The target is an RNA-binding protein, or possibly one domain of it: MNLTVRNIAESCSEQEVREFLTRELGHYAKNVEVVDAGTPGAYATVELDADVPYVGDVIARQIQGKQLGGQPLEASADLFTDEPPPDAS

The starting binder is a nanobody, numbered sequentially along its chain: QVQLQESGGGSVQAGGSLTLSCAASGYSISGYDMGWFRQAPGKENEGVAAIYSPSNFPTYADSVKGRFTISRDNAKDTVYLRMNSLKPEDTAIYYCASRKYDSSLGRYEYYWGQGTQVTVSS

Modelled complex:
């Protein structure tokens, strides 16, 4: 499952964001991808090494509101991969 | 009861444009993450676009970046997907979704629409 991390300050480099998320998430962070670092649209995707239902939401709450570059991060389970829509029936 | 209803689907020629709407009833969408998913015949559902609360940060699938725009109007409890430069491979049933973190459950709760068909012919 994946987390999305948003509201990343433009002053933060890709490396700064990656290092912060790796440090905060420890062994849960299987992969960290940072997109558009240094722009207003910067975000990160974290692939979690966890297969317990809803654990991603708990883990995201540990990032939510933490300061990086003087700006509070937003984090949540990725909407696209967390809970797909039901099949049409 | 909480409901989402999509509209604005239809048939268009390749290169055309459509705007989908998703109207919420029974609750205010303020504070909810909103998204669009699609399912083509014989394929799995895929995420298309999302707009995350509270910053209204938009995200898009790579296949639609630069062509689609998600937006929301909290006063009308409506989310939009503006689709430009449509291709035959965009043909699918498009579903609206909303979710909000429920602190008593410790997880997000999801609500889904019924879907609206988009058909793009060459």
């Amino acid at each position: 499952m994946n987390l999305t991390v948003r509201n990343i300050a433009e002053s933060c480099s890709e490396q700064e964001v990656r290092e912060f998320l790796t440090r905060e998430l420890g062994h849960y962070a299987k992969n960290v991808e940072v997109v558009d670092a240094g722009t207003p649209g910067a975000y990160a995707t974290v692939e979690l090494d966890a297969d317990v239902p809803y654990v991603g939401d708990v883990i995201a709450r540990q990032i939510q509101g933490k300061q990086l570059g003087g700006q509070p991060l937003e984090a949540s389970a990725d909407l696209f991969t967390d809970e797909p829509p039901p099949d049409a029936s | 009861q909480v409901q989402l209803q999509e509209s604005g689907g239809g048939s268009v020629q390749a290169g055309g444009s459509l705007t989908l709407s998703c109207a919420a009833s029974g609750y205010s969408i303020s504070g909810y993450d909103m998204g669009w998913f699609r399912q083509a015949p014989g394929k799995e559902n895929e995420g298309v676009a999302a707009i995350y609360s509270p910053s209204n940060f938009p995200t898009y699938a790579d296949s639609v970046k630069g062509r689609f725009t998600i937006s929301r109007d909290n006063a009308k409890d409506t989310v939009y997907l503006r689709m430009n430069s449509l291709k035959p491979e965009d043909t699918a049933i498009y579903y609206c979704a909303s979710r909000k973190y429920d602190s008593s459950l410790g997880r997000y709760e999801y609500y889904w629409g019924q879907g609206t068909q988009v058909t793009v012919s060459s």

All structures and binding changes here are computed predictions, not measurements.

What happens to binding in the Y108->H variant? It likely goes up. In the binder's CDR3, Y108 lies against target D57 and S76, with a backbone hydrogen bond to D57. Histidine instead hydrogen-bonds to target D57 and D82, so a smaller ring may fit better beside these acids. The replacement is kept.

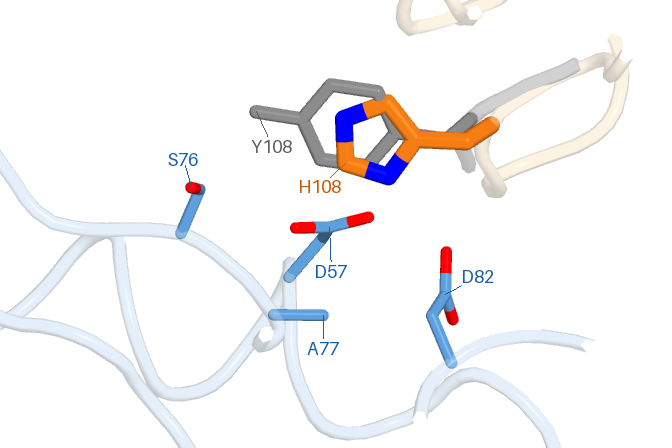
Y108->H near target D57, S76 and D82, with the old side chain gray, the new one orange and target residues blue. Throughout, dashed lines are the polar contacts of just the one model drawn; the description keeps to bonds found in a majority of the models.

True or false: relative to the best design so far, Y52->Q with S55->H would favor binding. False; predicted binding falls sharply. In CDR2, Y52 rests on target T4, R6 and L79 and hydrogen-bonds to the L79 backbone. Glutamine bonds to target R6 and the A77 backbone instead, while H55, like serine, bonds to target E74. The binder shifts and its framework loses contact with target L79, F80 and P85, which may outweigh the new contacts. Neither replacement is kept.

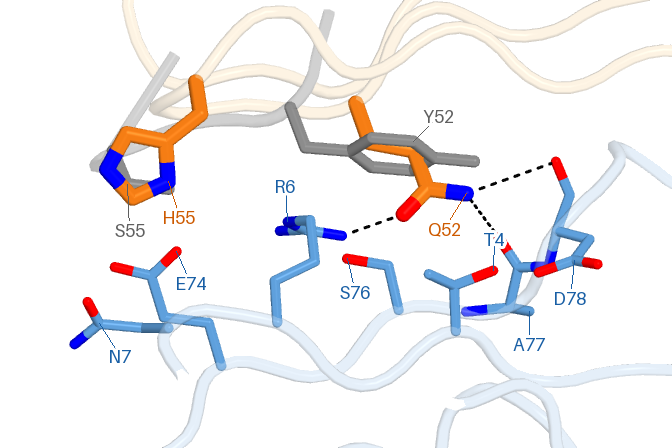
Y52->Q and S55->H near target T4, R6, E74 and A77.

Might the variant with R107->F and Y110->R, both in CDR3, be expected to bind more poorly? Yes, poorer binding is expected. R107 lies against target Y54, which phenylalanine only grazes. R110 replaces tyrosine's hydrogen bond to target D82 with salt bridges to D82 and E83, but binder R99 loses its bond to target S76. Matching charges is apparently not enough to rescue this pair.

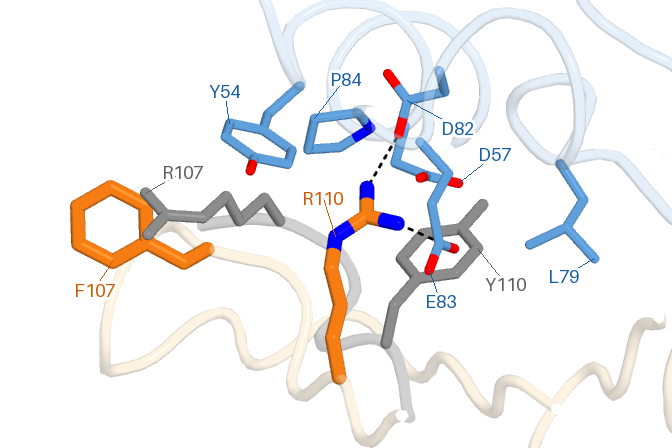
R107->F and Y110->R near target Y54, D82 and E83.

What happens to binding in the K100->R variant? It likely stays put. This CDR3 position makes no lasting target contact with either side chain, and the positive charge is preserved. The design retains lysine.

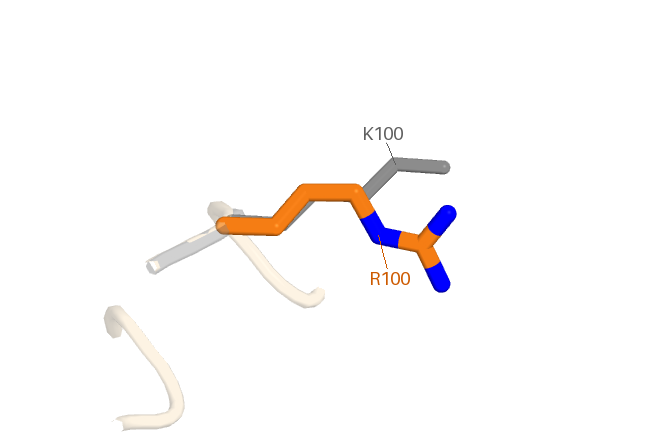
K100->R, with no target residue close enough to draw.

True or false: Y110->I would favor binding. False; it is predicted to weaken binding greatly. Binder Y110 hydrogen-bonds to target D82 and lies against D82 and E83. The variant has no reliably placed complex, but a short, branched side chain plausibly lacks the reach and polarity this acidic loop calls for.

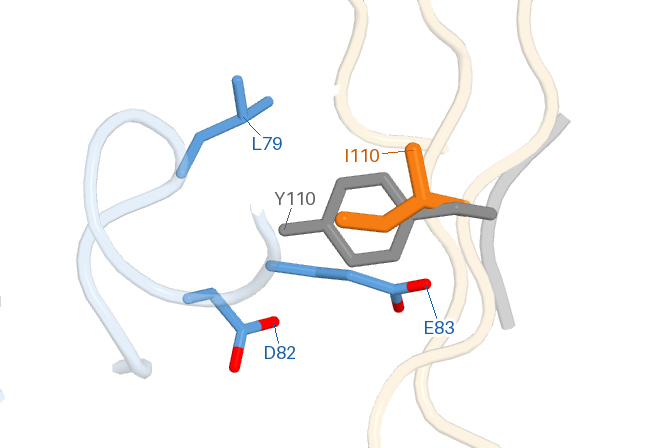
Y110->I laid onto the earlier design's pose, near target L79, D82 and E83.

Might the Y110->E variant be expected to bind more poorly? Yes, much more poorly. Again the binder's placement is uncertain. Glutamate removes the ring and would bring a negative charge beside target D82 and E83, so repulsion is a reasonable inference. Tyrosine stays.

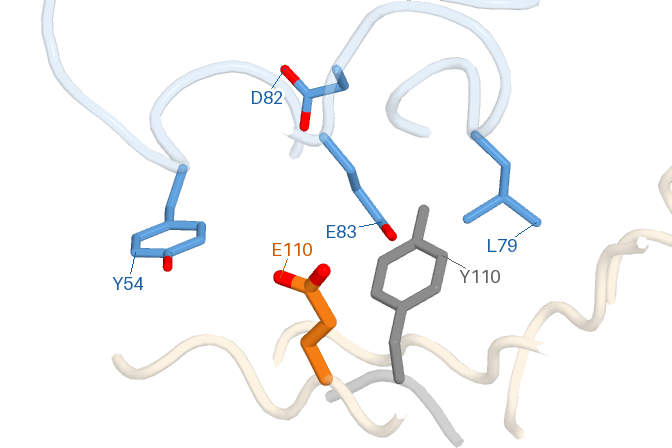
Y110->E near target Y54, L79, D82 and E83.

What happens to binding with Y101->F and Y110->W together? It likely stays about the same. In CDR3, F101 preserves tyrosine's contacts with the target helix at D57 and R61 but loses the hydrogen bond to R61. W110 gives up the bond to target D82 and lies against L79 and D82. Aromatic surface may compensate for the lost bonds, or the two effects may cancel. The pair is not adopted.

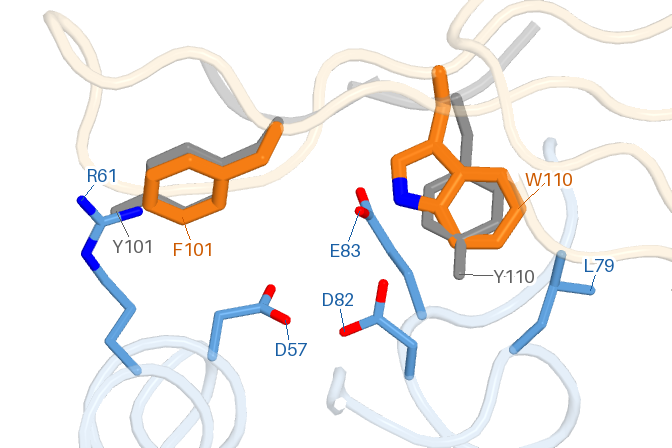
Y101->F and Y110->W near target D57, R61, L79 and D82.

True or false: G35->E with Y101->E would favor binding. False; a large loss is predicted, with no dependable binding arrangement. G35, in CDR1, only brushes target L79, and glutamate would add bulk and charge near that hydrophobic residue. At binder position 101, it would remove the ring lying on target D57 and R61 and could repel D57. Either replacement could be responsible.

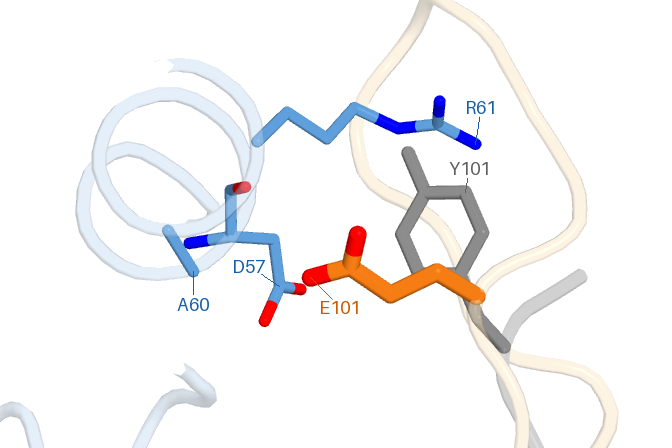
Y101->E near target D57, A60 and R61.

Might the variant with Y52->W and Y110->F be expected to bind more poorly? Yes, far poorer binding is expected, and the model cannot settle on a placement. Tryptophan may crowd the space Y52 fills among target T4, R6 and L79, while phenylalanine lacks the hydroxyl for bonding to target D82. Their separate effects are unknown.

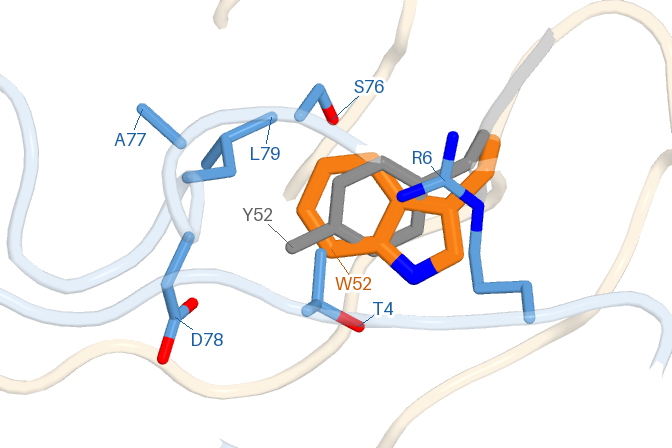
Y52->W laid onto the earlier design's pose, near target T4, R6 and L79.

What happens to binding in the Y52->H variant? It likely goes up. Histidine retains the contacts with target T4 and R6, trades L79 for D78, and hydrogen-bonds to S76 and the D78 backbone. The binder shifts, losing some contacts with target L79, P85 and G41, while binder T59 now meets T4 and bonds to the D78 backbone. A compact polar ring seems to let CDR2 settle against these strands. H52 joins H108 in the best design so far.

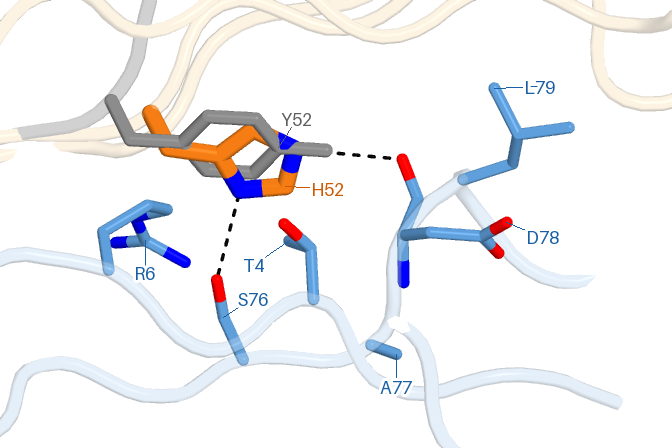
Y52->H near target T4, R6, S76, D78 and L79.

True or false: S55->R with H108->F would favor binding. True, according to the prediction. Binder S55 only hydrogen-bonds to target E74, whereas the longer, positive arginine forms a salt bridge with E74 and also bonds to N7. By this stage H108 rests on target D57 and R61 without its earlier hydrogen bonds, and phenylalanine preserves that packing. The salt bridge is an attractive explanation, but neither replacement is tested alone. Both are carried forward.

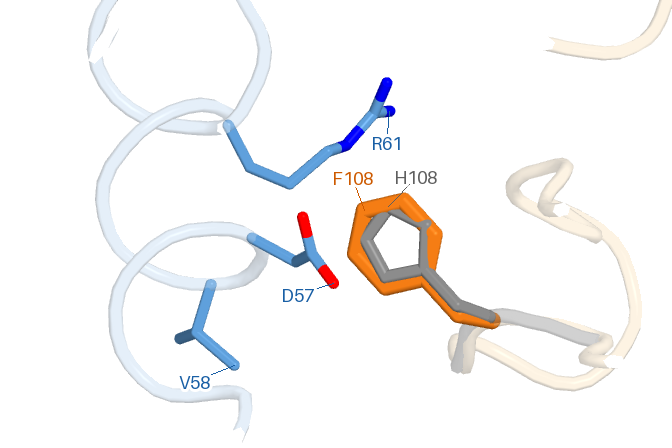
H108->F near target D57, V58 and R61.

Might the H52->S variant be expected to bind more poorly? Yes, by a wide margin, and no trustworthy complex emerges. Serine can hydrogen-bond, but it is probably too short to cover target T4, R6 and D78 or reproduce histidine's bonds to S76 and the D78 backbone.

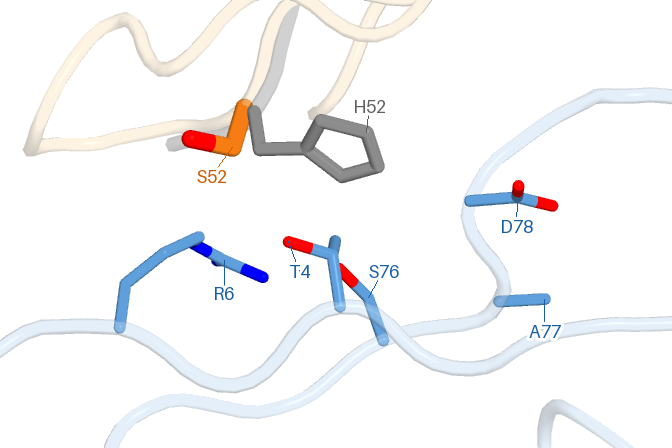
H52->S laid onto the earlier design's pose, near target T4, R6, S76 and D78.

What happens to binding in the T59->P variant? It likely drops steeply. This CDR2 threonine touches target T4 and D78 and hydrogen-bonds to the D78 backbone. Proline, with neither a hydroxyl nor a backbone NH, only rests on D78 and L79. The binder moves, and H52 loses target R6 and S76. New contacts, including a salt bridge from binder D33 to target R6, apparently do not compensate.

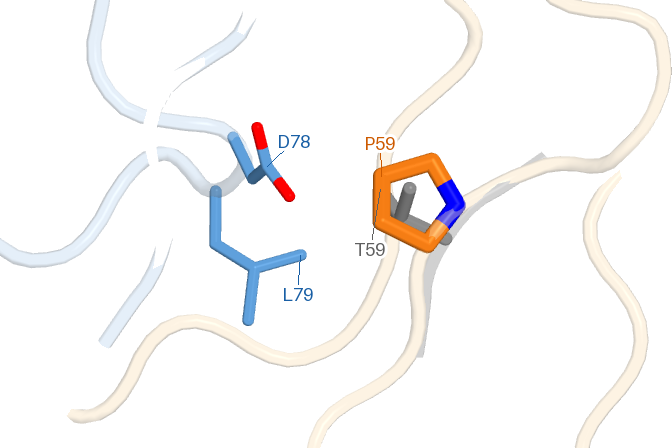
T59->P near target D78 and L79, with the old binder laid onto the new pose.

True or false: S98->N would favor binding. False; predicted binding is much weaker. Both side chains at this CDR3 position only skim target F80, so the local contact does not explain the loss. Elsewhere, binder Y101 gains a hydrogen bond to target R61, but binder R55, F108 and Y110 lose packing against target E74, R61 and Y54, respectively. The effect may be indirect, through the loop's shape.

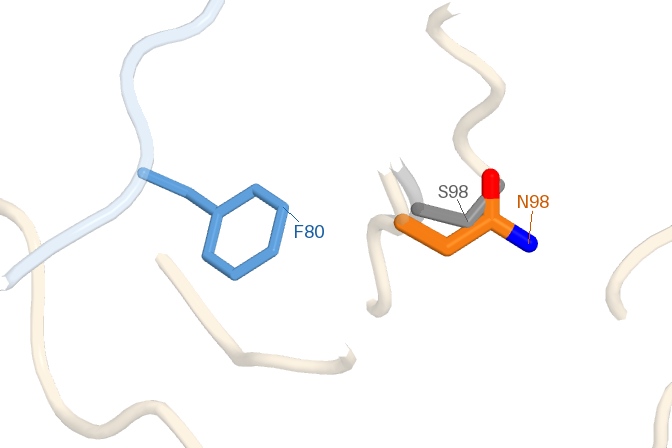
S98->N near target F80.

Might the F57->Y variant be expected to bind more poorly? Yes, a severe loss is expected. Binder F57, in CDR2, sits against target R6 and Y43. Tyrosine adds only a hydroxyl, yet the complex becomes uncertain. There may be no room or bonding partner for a polar group at the ring's tip.

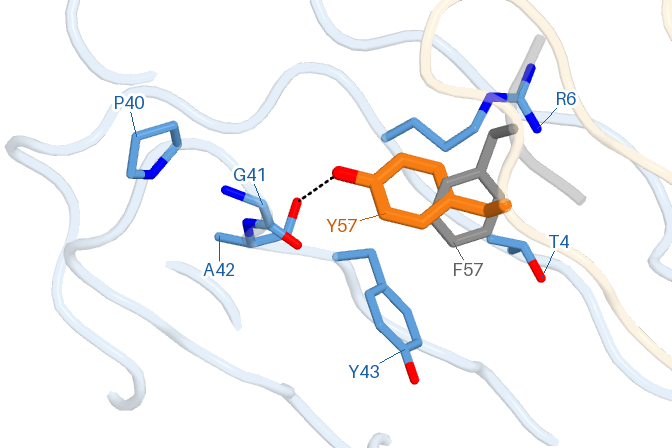
F57->Y near target T4, R6, G41 and Y43.

What happens to binding when G35->S accompanies F57->Y? It likely falls far below that of the best design so far, again without a reliable placement. Binder G35 lies just within reach of target F80, and F57 rests on target R6 and Y43. Since F57->Y alone is already very unfavorable, this shows only that serine does not rescue it.

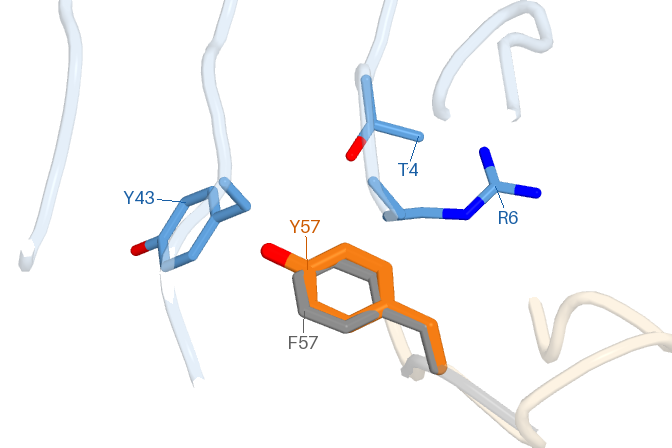
F57->Y laid onto the earlier design's pose, near target T4, R6 and Y43.

The best design overall carries Y52->H, S55->R and Y108->F. It has a confidently modelled interface and is predicted to bind far better than the starting nanobody: QVQLQESGGGSVQAGGSLTLSCAASGYSISGYDMGWFRQAPGKENEGVAAIHSPRNFPTYADSVKGRFTISRDNAKDTVYLRMNSLKPEDTAIYYCASRKYDSSLGRFEYYWGQGTQVTVSS

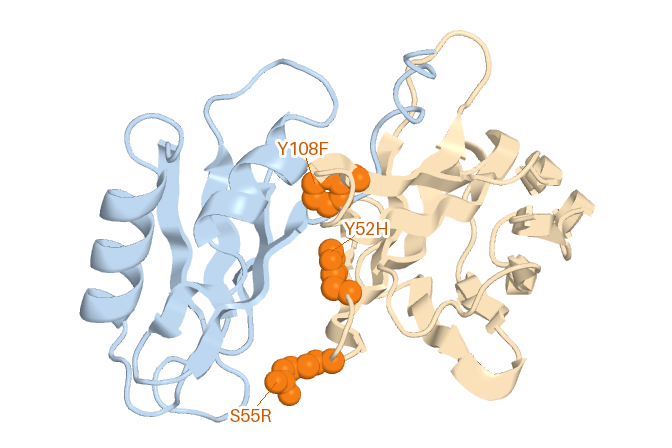
The whole final complex, with the target pale blue, the binder pale orange and side chains that differ from the start as orange spheres.

Against this target, the predictions favor a closely fitted CDR2: a compact polar ring at binder position 52 to meet target T4, R6, S76 and D78, phenylalanine at 57 against target R6 and Y43, and threonine at 59 to bond to the target's D78 backbone. Arginine at 55 suits target E74 and N7, though its benefit is seen only together with F108.

In CDR3, the favored design places rings at 101 and 108 against the target's D57 and R61 helix, with binder R99 forming a salt bridge to D57. Position 110 appears to want a large aromatic able to donate a hydrogen bond, and its tyrosine ends up on target Y54 and P85, bonded to D57. Binder F37, A50 and A97 cover target F80, and binder W112 rests on target P84.

The predictions argue against serine at binder position 52, tyrosine at 57, proline at 59, asparagine at 98, and isoleucine or glutamate at 110, as well as paired glutamates at 35 and 101. New salt bridges do not guarantee a predicted gain, so each replacement is best judged by what happens across the whole interface.